The binder covers a mostly helical surface, edged by loops, on a Ner winged helix-turn-helix DNA-binding domain-containing protein from Acetobacteraceae. Every structure and binding outcome here comes from computation, not experiment.

The target: MSESSNPRQPSRKLTEHEAVIIINRIKGREFQNRIAADFDVNPGRISDIKMGRLYPHLPRPPHWTWPKKTD

The starting binder, a nanobody: EVQLLESGGGEVQPGGSLRLSCAASGFTLKDYLMSWYRQAPGKQREWVSVIDPRGTIGYAESVKGRFTISRDNAKNTLYLQMSSLRAEDTAVYYCVRNPLGGRRWRRGVPTYWGQGTLVTVKP

Numbering runs sequentially along each chain, not by an antibody scheme. Residues are the binder's unless marked as the target's. Each candidate is built from and compared with the parent, the best design so far.

## Candidate 1

What's the binding verdict on N98D with W105P? Unfavorable: predicted binding is far weaker. In the parent's CDR3 loop, Asn98 grazes target His17, and Trp105 rests against target Arg12 and Asp40. The candidate has no reliable placement. Losing the broad ring, constraining the backbone or adding a charge could each be responsible.

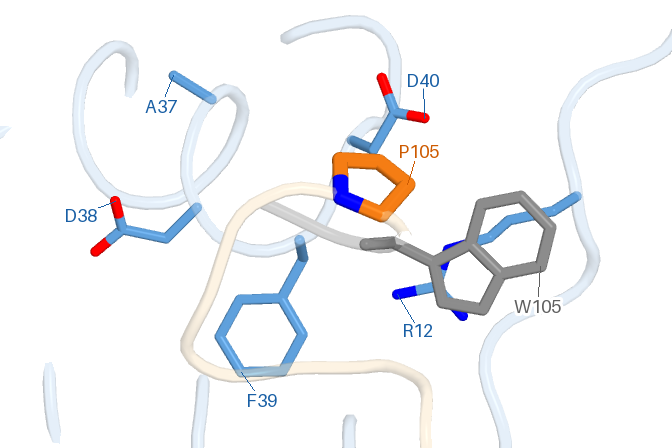
W105P overlaid on the parent's pose near target Arg12 and Asp40, with the old side chain gray, the new orange and target residues blue. Throughout, dashed lines are the polar contacts of just the one model drawn; the text goes by what most predictions agree on, which may be fewer bonds.

## Candidate 2

Does L33Y with G101T enhance binding? No, it sharply reduces modelled binding. Leu33 in CDR1 lies against target His17, while Gly101 in CDR3 skims target Asp38 and Phe39. Both replacements are larger, so crowding may explain why no convincing complex emerges.

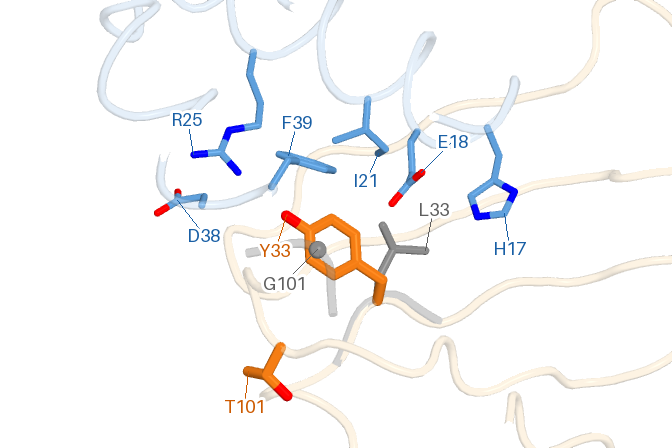
L33Y and G101T on the parent's pose, near target His17, Asp38 and Phe39.

## Candidate 3

Should L100F with W105R go into affinity maturation? Yes; the pair is predicted to boost binding. In CDR3, Leu100 only brushes target Asp38, whereas Phe100 lies against target Arg12, Phe39 and Asp40. Arg105 trades tryptophan's packing for a salt bridge to target Asp40, and Leu33 leaves target His17. Either the new ring or the charge pair could supply the gain. This becomes the parent.

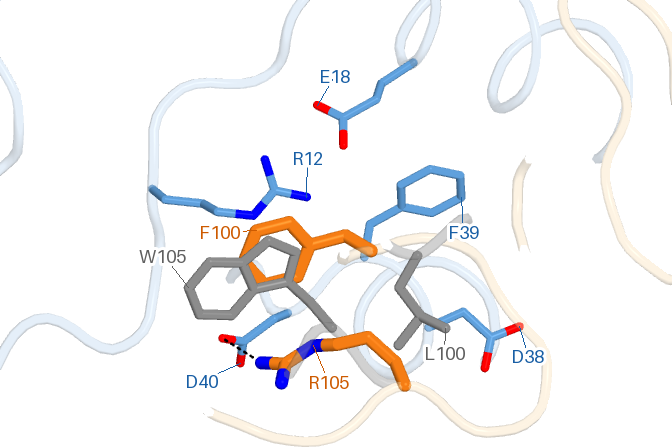
L100F and W105R with target Arg12, Phe39 and Asp40.

## Candidate 4

How does binding fare under V50I with R54D? It is severely impaired in the prediction. In the parent's CDR2, Val50 sits against target His17 and Ile21, and Arg54 forms a salt bridge with target Glu30, despite lying near target Arg34. Aspartate might repel that glutamate, but the candidate's placement is too uncertain to tell.

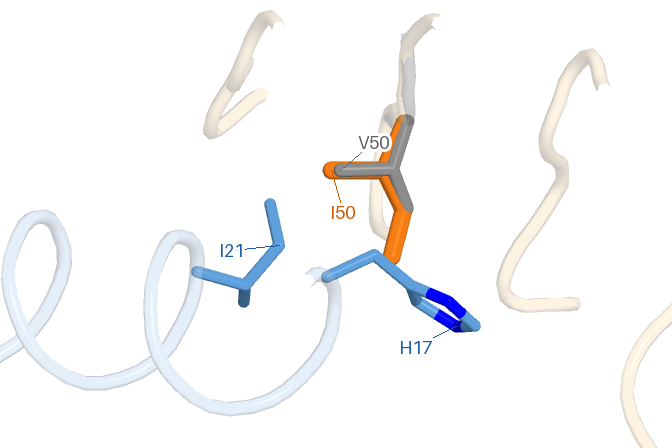
V50I on the parent's pose, beside target His17 and Ile21.

## Candidate 5

What's the verdict on D52E? Unfavorable: computed binding is weaker. Glu52 keeps the CDR2 salt bridge to target Arg25 and adds contact with target Ile21. However, Thr56 loses its packing against target Arg25, and Ile57 its backbone hydrogen bond to target Asn24. The extra methylene plausibly nudges the loop out of position.

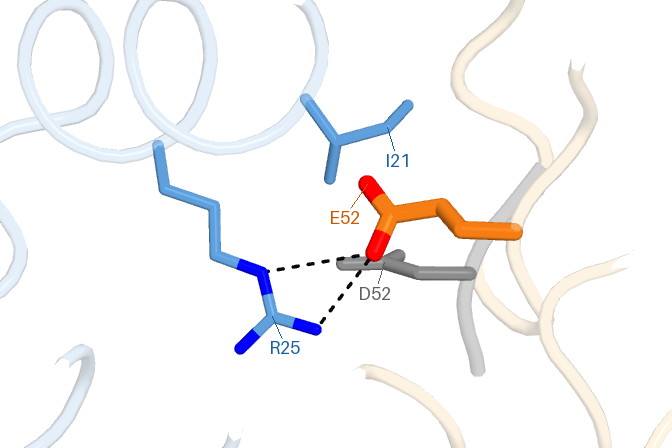
D52E with target Ile21 and Arg25.

## Candidate 6

Does N98Y strengthen binding? No, it is expected to weaken it greatly. In this parent, Asn98 hydrogen-bonds to target His17. With tyrosine, no dependable binding arrangement appears, perhaps because the ring is too large for a spot that suits a short amide.

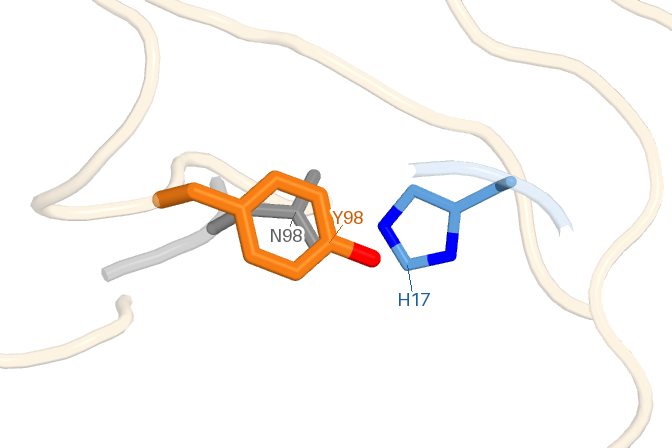
N98Y beside target His17.

## Candidate 7

Should V50L with R54Q be carried forward? No; the pair seems to undermine modelled binding badly, leaving the docking unresolved. Leucine may fit less well than valine against target His17 and Ile21, and neutral glutamine cannot reproduce arginine's salt bridge to target Glu30.

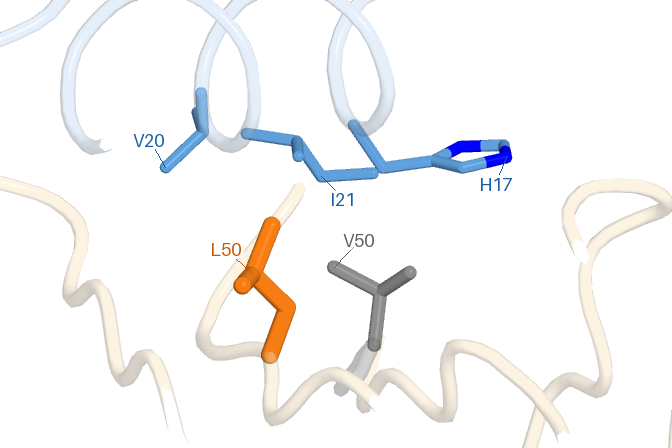
V50L with target His17, Val20 and Ile21.

## Candidate 8

What is the outcome of F100T with G101A? Predicted binding is impaired. Thr100 makes no lasting contact where phenylalanine meets target Arg12, Phe39 and Asp40. Gly101's backbone hydrogen bond to the backbone of target Asp38 gives way to alanine's faint contact with target Asp38 and Phe39. Either loss could loosen CDR3.

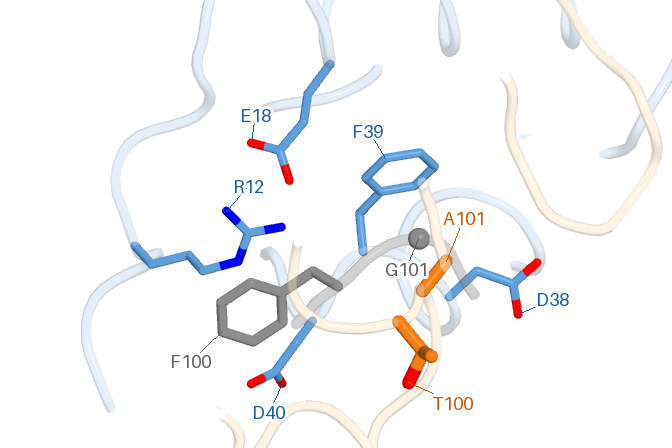
F100T and G101A with target Arg12, Asp38, Phe39 and Asp40.

## Candidate 9

What's the verdict on R54A with G58Y? Unfavorable: much weaker binding is predicted, with no trustworthy pose. Alanine removes the charge that pairs with target Glu30. Gly58 in CDR2 lies just within reach of target Val20, Ile21 and Asn24, so there may be no room for tyrosine.

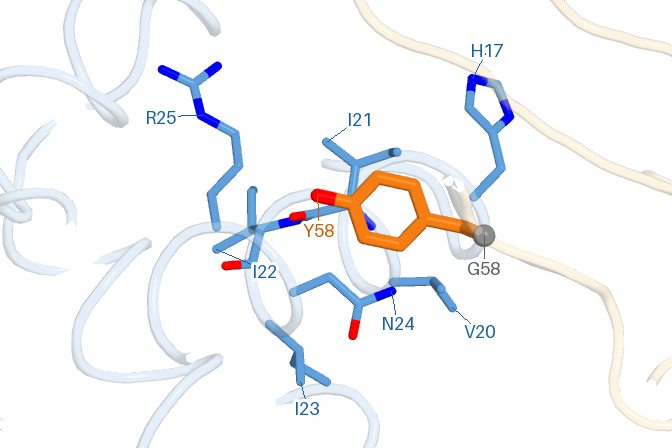
G58Y on the parent's pose, near target Val20, Ile21 and Asn24.

## Candidate 10

Does F100Y with G101N enhance binding? No, computed binding drops steeply. Tyr100 keeps contact with target Phe39 and hydrogen-bonds to target Arg25, but leaves target Arg12 and Asp40. Asn101 loses glycine's backbone bond to target Asp38. Elsewhere, Asn98 settles against target His17, and Arg103 approaches the like-charged target Arg34. The new contacts apparently cannot pay for the rearranged loop.

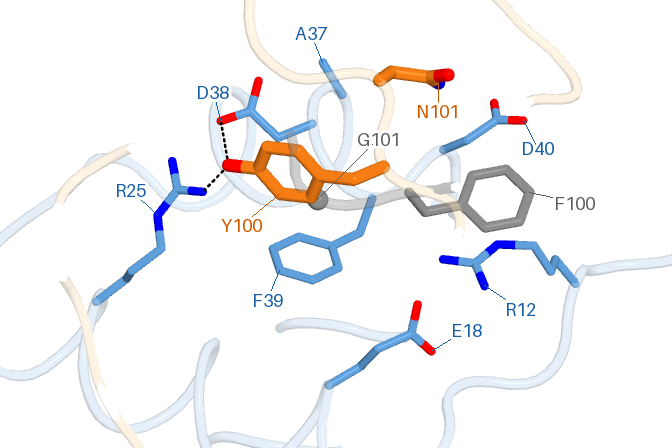
F100Y and G101N with target Arg25, Asp38 and Phe39.

## Candidate 11

Does V50W belong in affinity maturation? No; it is predicted to undermine binding heavily. Compact valine fits against target His17 and Ile21. Tryptophan probably overfills that space, consistent with the lack of a credible docked structure.

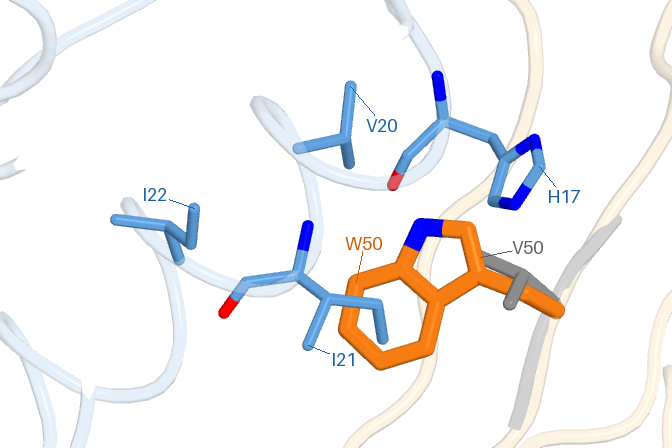
V50W on the parent's pose, beside target His17 and Ile21.

## Candidate 12

How does binding respond to D52I with R54N? Modelled binding is greatly impaired, and the binder's position becomes uncertain. The parent pairs Asp52 with target Arg25 and Arg54 with target Glu30. Neutral replacements can form neither salt bridge, a likely cause.

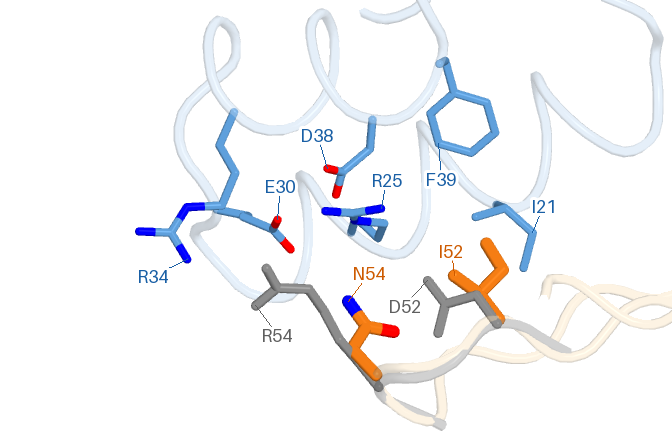
D52I and R54N on the parent's pose, near target Arg25 and Glu30.

## Candidate 13

What's the verdict on F100H with G101N? Unfavorable: expected binding is far weaker, without a well-defined complex. The smaller, more polar histidine may cover target Phe39 poorly, while asparagine may disturb the backbone bond that glycine makes to target Asp38.

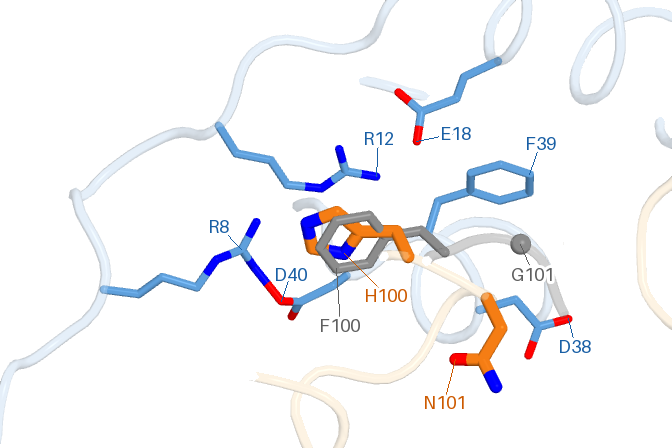
F100H and G101N with target Arg12, Asp38 and Phe39.

## Candidate 14

Does D52S improve binding? No, it greatly reduces predicted binding, and no reliable pose remains. Short, neutral serine cannot replace aspartate's salt bridge to target Arg25. Alongside the milder loss with glutamate, this suggests that both charge and length matter.

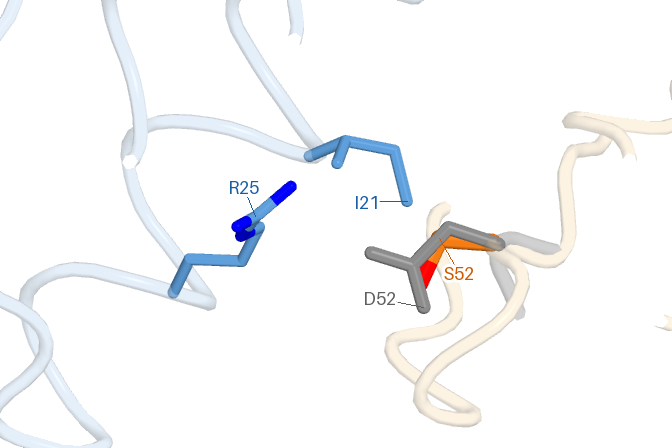
D52S on the parent's pose, beside target Ile21 and Arg25.

## Candidate 15

Should V50I alone go forward? No; it seems to weaken computed binding. Isoleucine touches target His17 and Ile21 as valine does, and Leu33 gains contact with target Phe39, so the contacts do not explain the decline. The larger loss in candidate 4 suggests that R54D adds harm of its own.

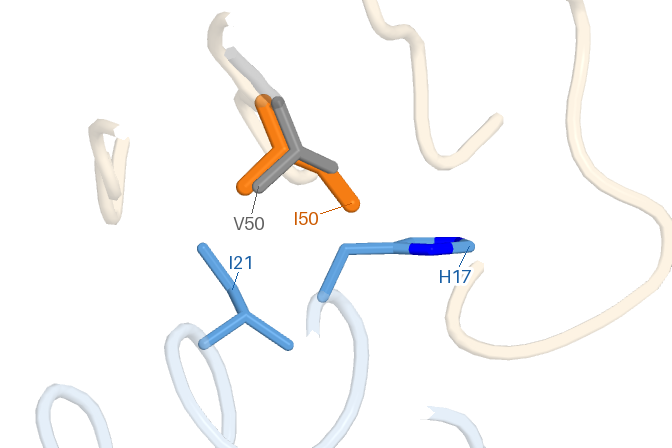
V50I with target His17 and Ile21.

## Candidate 16

What follows from L33I with T56M? Predicted binding is badly impaired, with the docking in doubt. In this parent, Leu33 meets target Ile21, and Thr56 in CDR2 nestles against target Ile21, Asn24 and Arg25. Altered branching or methionine's length could spoil this shared patch.

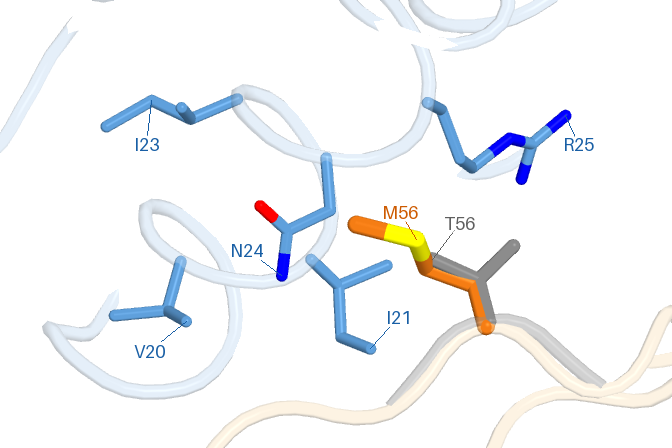
T56M on the parent's pose, near target Ile21, Asn24 and Arg25.

## Candidate 17

What's the verdict on N98S with F100L? Unfavorable: modelled binding is much weaker, and no clear placement emerges. Serine may fall short of asparagine's hydrogen bond to target His17, and leucine lacks the ring that meets target Phe39. Yet the starting design docks with Leu100, so context probably matters.

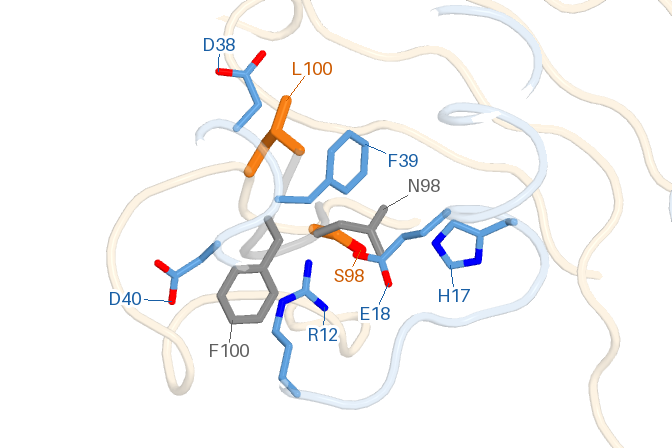
N98S and F100L with target Arg12, His17 and Phe39.

## Candidate 18

Does R104G with R105W enhance binding? Yes, the prediction is for stronger binding. Trp105 exchanges the salt bridge to target Asp40 for packing against target Arg12 and Asp40, while Phe100 shifts from those residues to target Asp38. Position 104 makes no persistent contact before or after. The broad ring may help, as may a more flexible, less positive CDR3. This becomes the parent.

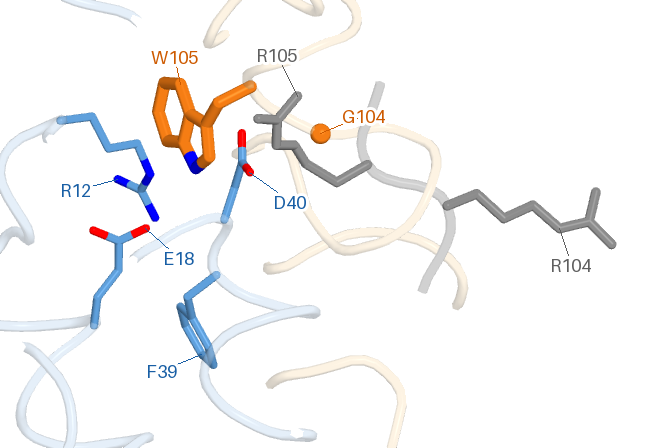
R104G and R105W near target Arg12 and Asp40, with the old binder overlaid on the new pose.

## Candidate 19

Should G102P go into affinity maturation? Yes; it is expected to boost binding, and it is kept. Neither glycine nor proline holds a target contact at this CDR3 position, though Arg54 gains packing against target Arg25. Local contacts offer no explanation, but proline may steady the loop in its bound shape.

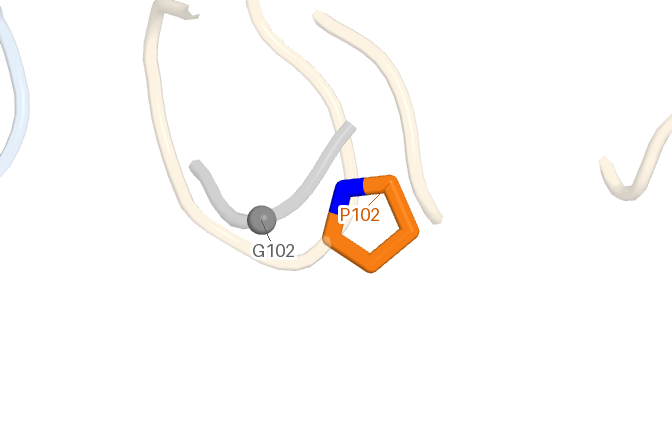
G102P, with the old binder overlaid on the new pose and no target residue near enough to draw.

## What this target wants

Candidate 19 is the best overall. It carries L100F, R104G and G102P, with Trp105 restored, and is predicted to bind far better than the start, through a confidently modelled interface.

Its sequence: EVQLLESGGGEVQPGGSLRLSCAASGFTLKDYLMSWYRQAPGKQREWVSVIDPRGTIGYAESVKGRFTISRDNAKNTLYLQMSSLRAEDTAVYYCVRNPFGPRGWRRGVPTYWGQGTLVTVKP

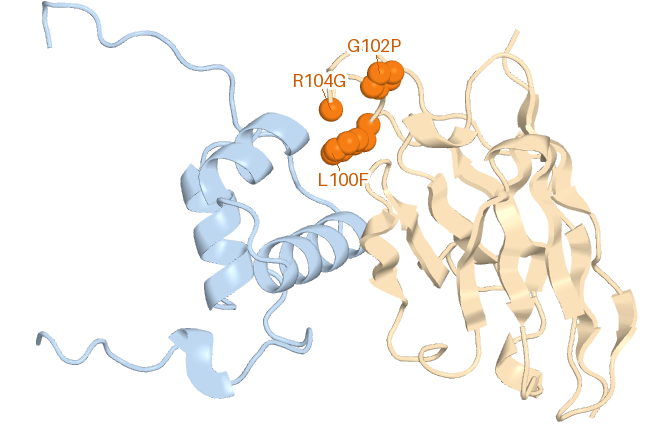
The final complex, with the target pale blue, the binder pale orange and side chains that differ from the start as orange spheres.

Against the target's helical face, the predictions favor compact side chains: Val50 on target His17 and Ile21, Asn98 hydrogen-bonded to target His17, and the short acid Asp52 paired with target Arg25. Single substitutions support each of these choices. Arg54 pairs with target Glu30, while Thr56 and the Ile57 backbone engage target Asn24. Framework residues Tyr37, Trp47 and Glu61, never varied, meet target His17, Glu16 and Pro59.

Around target Arg12 and Asp38 to Asp40, the predictions favor aromatic Phe100 and Trp105 with a small Gly101, although that evidence comes from paired substitutions. They also favor proline at 102. They disfavor extra bulk at 50 or 98, a longer acid at 52, and designs that give up the CDR2 salt bridges.